How does an antibody grip a surface that is greasy in the middle and charged around the edge? This site on a bacterial RNA methyltransferase posed that problem: its strands and loops offered methionines and aromatic rings, bordered by a mixture of acidic and basic side chains. A binder had to cover the first kind of surface while getting along with the second.

The target sequence: MAFDEELAARVRRYFQRKEVAFDEKRMMGGLCFMVDEKMCLGVSEDRLMVRLDSTDVVKLVDRPGAAPMDFTDRPMKGFFWVYKEGISTSKDLTFWIEKALAFNLFAKASKKKKKPSK

The starting antibody Fv: VH: QVQLQQSGPRLVRPSQTLSLTCAISGDSVGEEFLNWSWIRQSPSRGLEWLGRTYYDNDWKNDYAVSVKSRITVNPDTSRNQFTLQLNSVTPEDTALYYCARSDVFFGTFDIWGQGTLVTVSS VL: QSALTQPASVSGSPGQSITISCTGTSSDVGNLKYASWYQQHPDKAPKVLLYEVIRRLSGVSSRFSGSKSGNTASLTISGLQAEDQADYHCSSYANSDHLVFGGGTKLTVL

This is the structural model for those sequences.
């Protein structure tokens, strides 16, 4: 099972309502939401992957459902898993989406050019 | 859609350098959050991960301890490929060599090359 | 010799369930929190079945299930079928060697 379609739909509806331009990219274990050609959020099974400032990781580790991405030895600074108990309500989901969008504004684009979707 | 196509010599003499190339189609070697690895397989050792290259603000490498002193894995963005160089080979390096892709989110190898059997013998 | 130990072979008859173990042999591989399982048929590259111990890749039959206890991860194949005859490999991250595979298990379907 790659990702929970209902959770992905919740994220998609939020982006659409806030008029955030985004693209979706499938990966082996999930769905990535790309904003300004940068990874912003992901959905893997029933959990959310959130990209944040690395200093926010330390501050937010104790929130319900939050867990660091620690399964690979490649440094993944700023990446968090948020499980169901942390995204069950619209308020909780919105909190994480807005944190990710705020970081996305400051994240550097890759060498593949930082351009709006065409 | 994504495919990895391997090439390189199948016979290498002891003490020489084993060199293999993995060409990528349907994806980019410089894609963020992907790892490009070499893995080998032999009857005596089973599967062995050898090393990887990946882009994270700059090009980085990680190598297995057992080969760290002899291995180099290099990306080539202009040809969209990555290479393996293993120096000073011995008959113990005889194996079926694979290149493989993984992503940082799940850490499993979902796309593999076709495999290249390399024999190290005089 | 891998930091992950698997039995060299297992066998079963059609319709039975079998379990293949993968045991960490040092603290280097931790408690196998991120163990993965691969199936490999002759002359083919390995194919991932499970990741993160229990998570099935899309399209993998529910006959394949995973578990762990302490330093041992397990792959269980229920309702054994002839096409399940293959080699099975576990893998995990290791502190000193990044990623390691078990020695592999040959499953024979009688």
């Amino acid at each position: 099972m790659a990702f929970d379609e209902e959770l992905a739909a919740r994220v998609r509806r939020y982006f659409q309502r806030k008029e955030v331009a985004f693209d979706e990219k499938r990966m082996m274990g999930g769905l990535c939401f790309m904003v300004d050609e940068k990874m912003c959020l992901g959905v893997s099974e029933d959990r959310l992957m959130v990209r944040l400032d690395s200093t926010d990781v330390v501050k937010l580790v104790d929130r319900p459902g939050a867990a660091p991405m620690d399964f690979t030895d490649r440094p993944m600074k700023g990446f968090f898993w948020v499980y169901k108990e942390g995204i069950s309500t619209s308020k909780d989901l919105t909190f994480w989406i807005e944190k990710a969008l705020a970081f996305n504004l400051f994240a550097k684009a890759s060498k593949k050019k930082k351009k709006p979707s065409k | 859609q994504v495919q990895l196509q391997q090439s390189g010599p199948r016979l290498v003499r002891p003490s020489q350098t084993l060199s293999l190339t993995c060409a990528i189609s349907g994806d980019s070697v410089g894609e963020e959050f992907l790892n490009w690895s070499w893995i080998r397989q032999s009857p005596s050792r089973g599967l062995e991960w050898l090393g990887r290259t990946y882009y994270d603000n700059d090009w980085k490498n990680d190598y297995a301890v057992s080969v760290k002193s002899r291995i180099t894995v290099n990306p080539d963005t202009s040809r969209n490929q990555f290479t393996l160089q293993l120096n000073s080979v011995t008959p113990e390096d005889t194996a079926l060599y694979y290149c493989a892709r993984s992503d940082v989110f799940f850490g499993t190898f979902d796309i593999w090359g076709q495999g290249t059997l390399v024999t190290v013998s005089s | 010799q891998s930091a992950l130990t698997q039995p060299a072979s297992v066998s079963g008859s059609p319709g039975q369930s079998i379990t293949i173990s993968c045991t960490g042999t040092s603290s280097d591989v931790g408690n196998l929190k991120y163990a993965s399982w691969y199936q490999q048929h002759p002359d083919k590259a390995p194919k991932v079945l499970l990741y993160e111990v229990i998570r099935r890749l899309s399209g993998v039959s529910s006959r394949f299930s995973g578990s762990k206890s302490g330093n041992t991860a397990s792959l269980t194949i229920s309702g054994l079928q002839a096409e399940d005859q293959a080699d099975y490999h576990c893998s995990s991250y290791a502190n000193s060697d990044h990623l390691v595979f078990g020695g592999g298990t040959k499953l024979t379907v009688l």

Every structure and outcome here was computed, and none was measured in an experiment. Numbering runs sequentially along each chain, and antibody residues are marked heavy or light.

At the start, heavy F33, F105 and F106 lay against the hydrophobic patch, with salt bridges around them. Each mutant was built on the best design so far, the incumbent, and compared with it.

With heavy D110I and light Y93L, predicted binding deteriorated relative to the incumbent. Heavy D110 had rested against target M28, and light Y93 against target T72. The mutant could not be placed reliably on the target, so its new contacts were unknown, and neither change could be blamed alone.

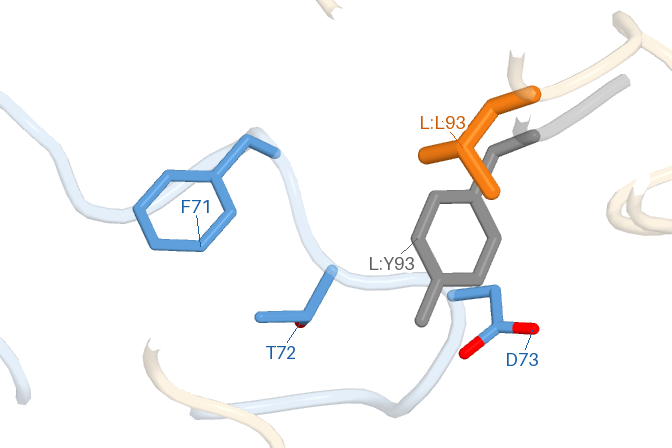
Light Y93L near target F71, T72 and D73, with the old side chain in gray, the new one in orange and target residues in blue. These views use one predicted model apiece and draw its polar contacts as dashes; the text goes by what most predictions agree on, which may be fewer bonds.

There was reason to expect that light Y34W/Y93L made binding weaker. Light Y34 had hydrogen-bonded to target D70 and leaned on D70 and F71, and the mutant gave no trustworthy structure. Light Y93L had now appeared in two losses, which made it a suspect, though both times it had company.

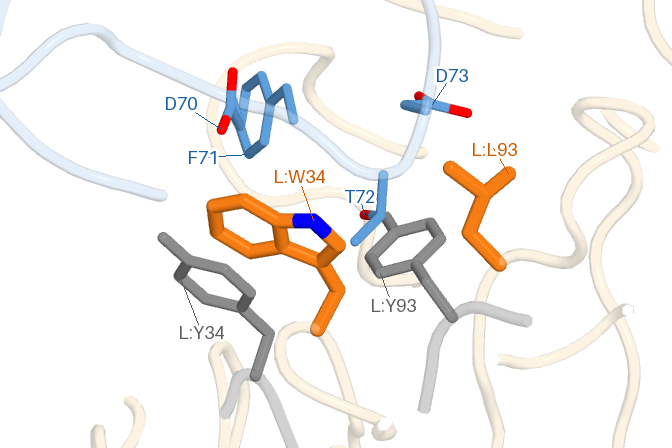
Light Y34W/Y93L beside target D70, F71, T72 and D73.

I'd call heavy R52N a predicted loser for binding. The arginine, in CDR-H2, had formed a salt bridge with target D73. Asparagine is shorter and neutral, so losing that charge pair was the likely cause, although the new complex was too uncertain to inspect.

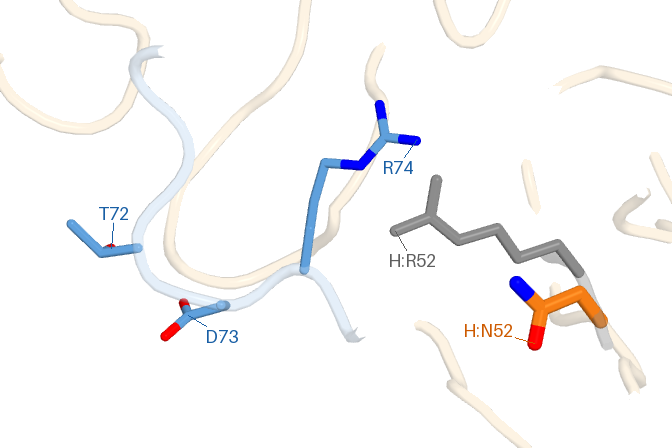
Heavy R52N with target T72, D73 and R74.

Per the model, heavy S28D/R52E with light Y51V probably lowered affinity. Heavy S28 had no steady partner, while light Y51, in the framework, had hydrogen-bonded to target E45. No dependable arrangement emerged. Valine cannot make that bond, and an acid at heavy 52 might repel target D73, but these effects could not be separated.

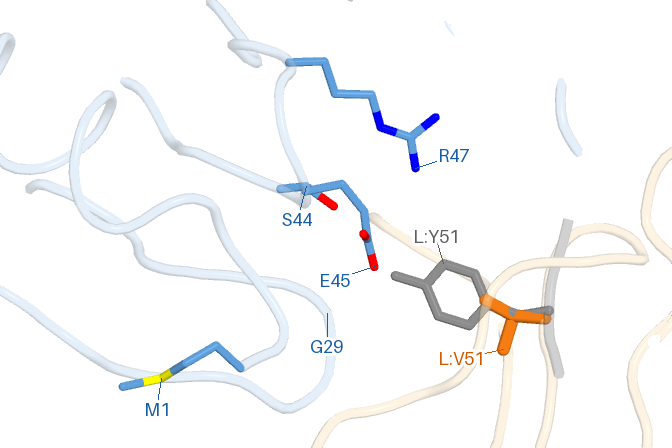
Light Y51V near target G29, S44, E45 and R47.

In the modelled complex, heavy T108Y with light R55K bound about as favorably as the incumbent. Heavy 108 traded contact with target M28 for a hydrogen bond to the backbone of target G29. Light K55 still touched target E45 but lacked the arginine's salt bridge, and it remained near the like charge of target R47. Gains and losses seemed to cancel, and the pair was not kept.

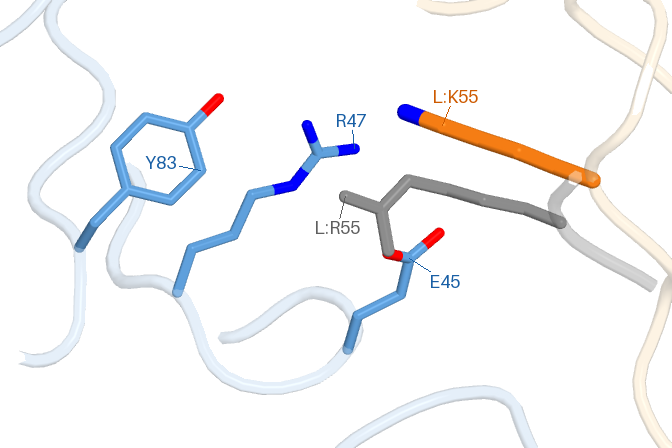
Light R55K among target E45, R47 and Y83.

Were heavy R52Q made, recognition of the target would be expected to deteriorate. Glutamine reaches farther than asparagine, yet it too left the binding geometry unresolved. This suggested that target D73 needed a positive partner, and that polarity alone was not enough.

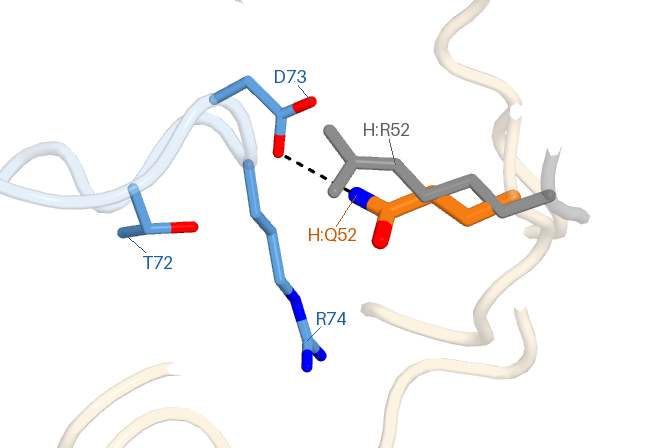
Heavy R52Q facing target T72, D73 and R74.

For heavy S28Q/Y54E/G107Y, computed binding fell below the incumbent's. Heavy Y54 had lain against target R74, and heavy G107 had just grazed target F71. Removing one ring may have cost packing, and adding another may have crowded CDR-H3, but without a credible structure both remained guesses.

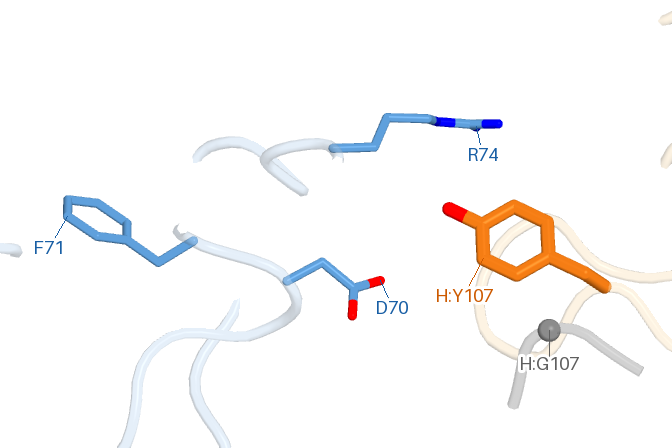
Heavy G107Y near target D70, F71 and R74.

Heavy R52Q/Y55F could be expected to weaken binding. Heavy Y55 had only brushed target R74 and K111, and the mutant's contacts could not be established. Since heavy R52Q had already lost by itself, this said little about the tyrosine's hydroxyl.

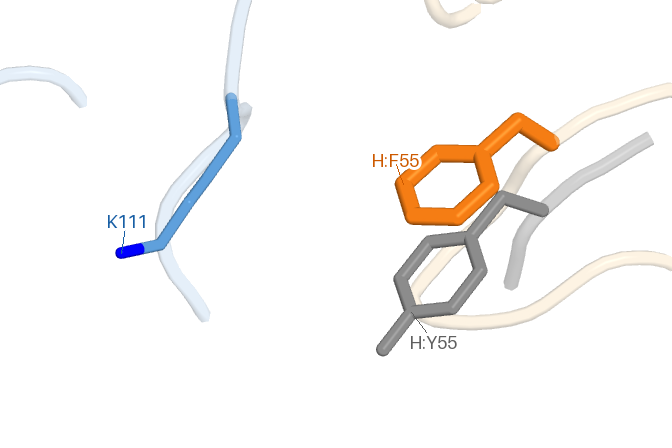
Heavy Y55F beside target K111.

I'd count light R55K, on its own, as a loser in the predictions. The arginine's salt bridge with target E45 gave way to a complex with no settled geometry. The same change had been neutral alongside heavy T108Y, which implied that the tyrosine had compensated for it. The starting design was still the incumbent.

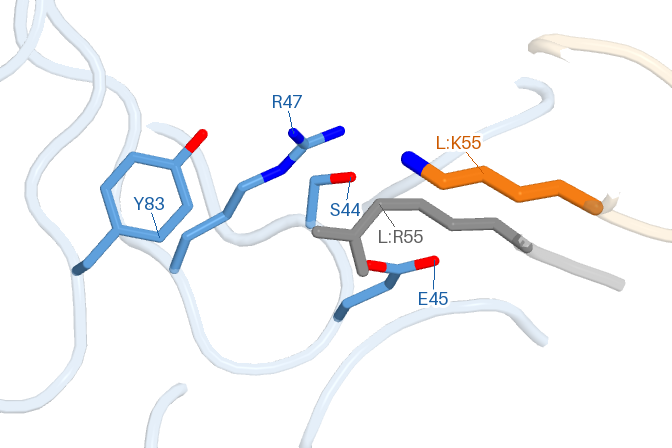
Light R55K with target S44, E45, R47 and Y83.

According to the model, heavy N57D/V104S probably boosted affinity. Heavy N57 had lacked a steady contact, whereas the aspartate formed a salt bridge with target K108. In CDR-H3, serine kept valine's contacts with target R74 and M76 and added a hydrogen bond to R74. Each change gave a basic target residue a polar partner, so either or both could have helped. This mutant became the incumbent.

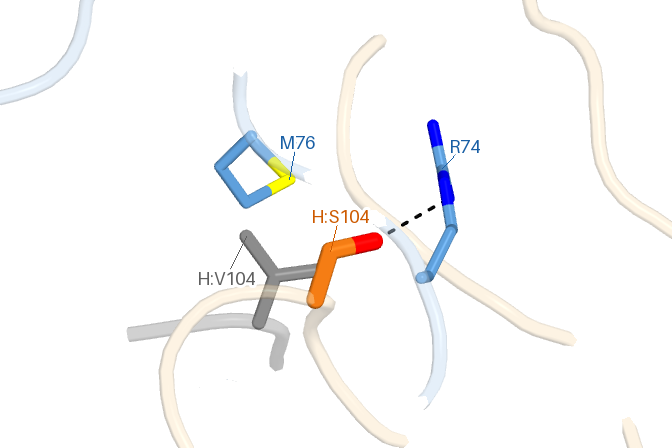
Heavy V104S next to target R74 and M76.

In the computed complex, light Y34F/L57V bound more favorably than the incumbent and replaced it. Light 34 lost its hydrogen bond to target D70, while its ring stayed against D70 and exchanged target F71 for T72. Light V57 touched target M28, as the leucine had. A backbone hydrogen bond between heavy G30 and target K111 also disappeared, so the contacts did not explain the gain.

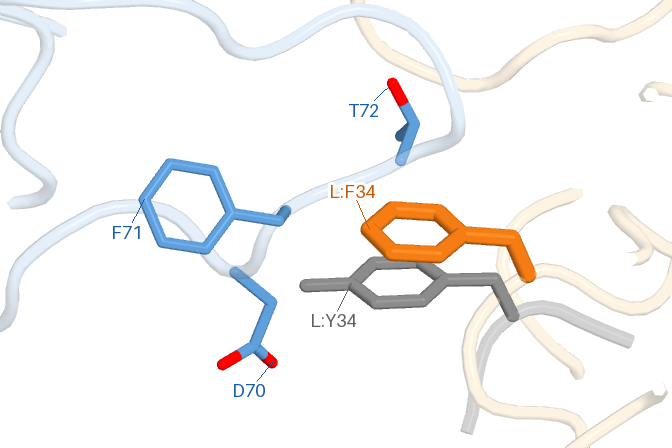
Light Y34F against target D70, F71 and T72.

With heavy F33I and light R55Q in place, recognition was predicted to continue about unaltered. Isoleucine kept target M39 and M76, gave up R51 and F79, and reached M27. Glutamine lost the salt bridge to target E45 but also removed a positive charge from beside target R47, plausibly an even trade. The incumbent stayed.

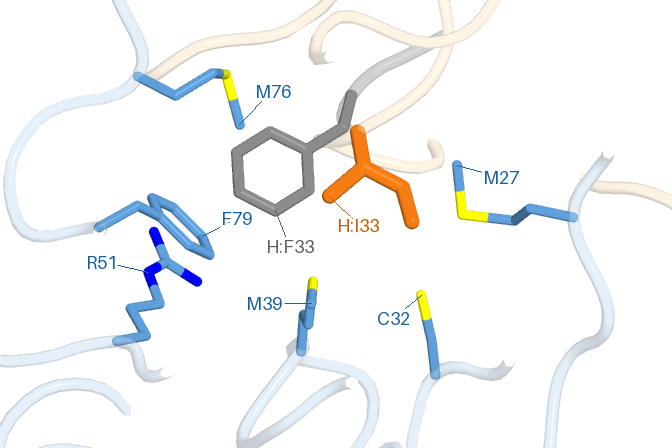
Heavy F33I among target M27, M39, R51, M76 and F79.

With heavy E31W, predicted binding improved on the incumbent. This CDR-H1 position surrendered a salt bridge with target K25 and instead laid its indole against target M34 and S110. The backbone bond from heavy G30 to target K111 returned, and heavy W59 and D103 picked up contacts with target K111 and M27, respectively. The added contacts apparently outweighed the lost charge pair, and the change was carried forward.

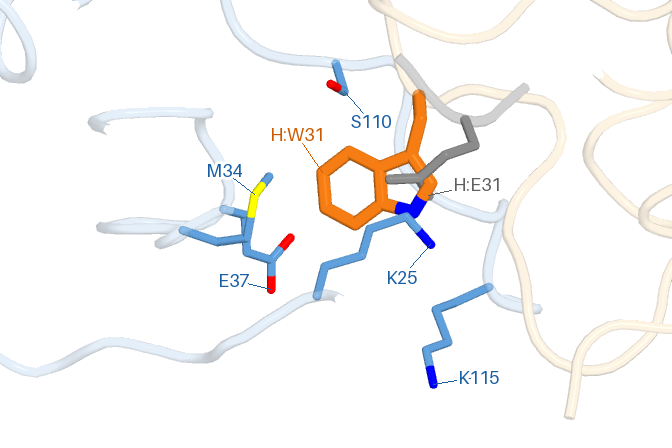
Heavy E31W near target K25, M34 and S110.

There was reason to expect that heavy G30A with light E52D made binding far weaker. Heavy 30 lost its backbone bond to target K111, and light 52 lost its salt bridge to target R47. The antibody shifted, and heavy E32 and Y55 lost contacts along target S110 and K111. Glycine may have allowed a backbone shape that alanine resists, and aspartate may have been too short to reach, but neither change was tested alone. Both were dropped.

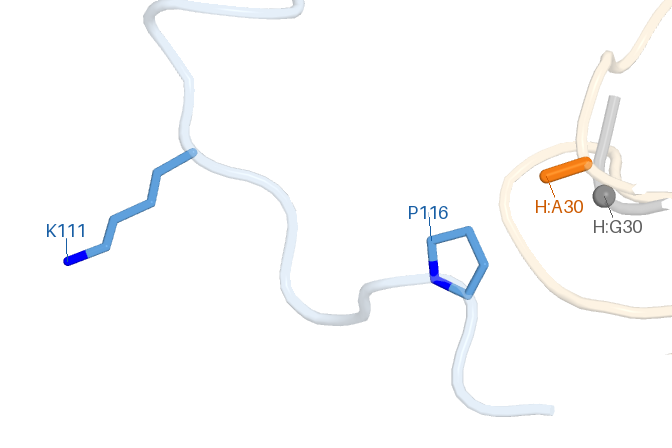
Heavy G30A with target K111 and P116.

I'd call heavy W31E/F105R with light L99F a predicted winner, and it became the incumbent. Heavy 31 reverted to glutamate and regained target K25. Heavy R105 kept the phenylalanine's contacts with target M39, M49 and M76, lost M69 and F79, and added M27. It formed no salt bridge, so its long side chain seemed to serve as packing material among the flexible methionines. Light F99 reached target D73, where leucine had made no steady contact. Heavy R52 and S104 gained hydrogen bonds to that same aspartate, although others, including heavy N35 to target R74, were lost. The credit belonged to the combination.

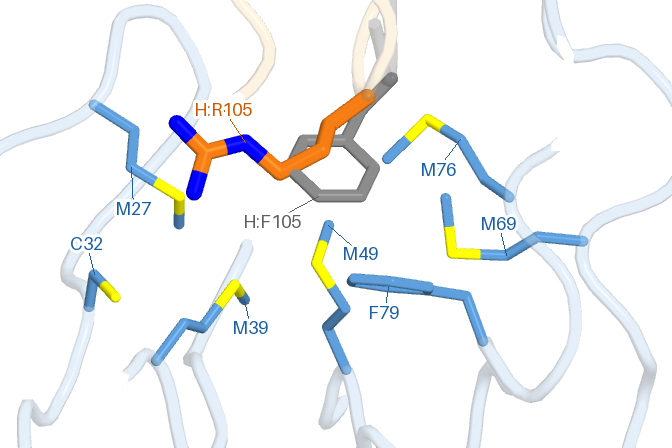
Heavy F105R among target M27, M39, M49, M69, M76 and F79.

That mutant was the best overall, with a confidently modelled interface and predicted binding far better than the start. It carried heavy N57D/V104S/F105R and light Y34F/L57V/L99F.

Its sequence: VH: QVQLQQSGPRLVRPSQTLSLTCAISGDSVGEEFLNWSWIRQSPSRGLEWLGRTYYDDDWKNDYAVSVKSRITVNPDTSRNQFTLQLNSVTPEDTALYYCARSDSRFGTFDIWGQGTLVTVSS VL: QSALTQPASVSGSPGQSITISCTGTSSDVGNLKFASWYQQHPDKAPKVLLYEVIRRVSGVSSRFSGSKSGNTASLTISGLQAEDQADYHCSSYANSDHFVFGGGTKLTVL

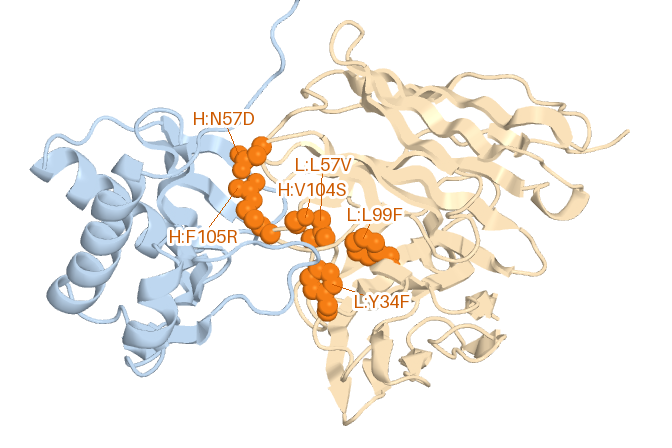
The whole final complex, with the target in pale blue, the antibody in pale orange and side chains that differ from the start as orange spheres.

What did this target want? Over its methionine patch, the predictions favored large side chains at heavy 33, 105 and 106. These did not all need to be aromatic: in combination with other changes, isoleucine was tolerated at heavy 33, and arginine at heavy 105 was part of a gain. Along the target loop from D70 to R74, the clearest preference was for arginine at heavy 52, opposite D73. The favored design surrounded that pair with a small hydrogen-bonding residue at heavy 104 and rings at heavy 54 and light 34, 93 and 99.

Around the rim, the predictions favored complementary charges: acids at heavy 32, heavy 57 and light 52 faced target R51, K108 and R47, while light K33 and R55 faced target D70 and E45. Heavy 31 could use either glutamate for a salt bridge or tryptophan for packing. The changes to avoid were removing the positive charge at heavy 52, making light R55K alone and, above all, combining heavy G30A with light E52D. Light Y93L also deserved caution, although it was never tested by itself.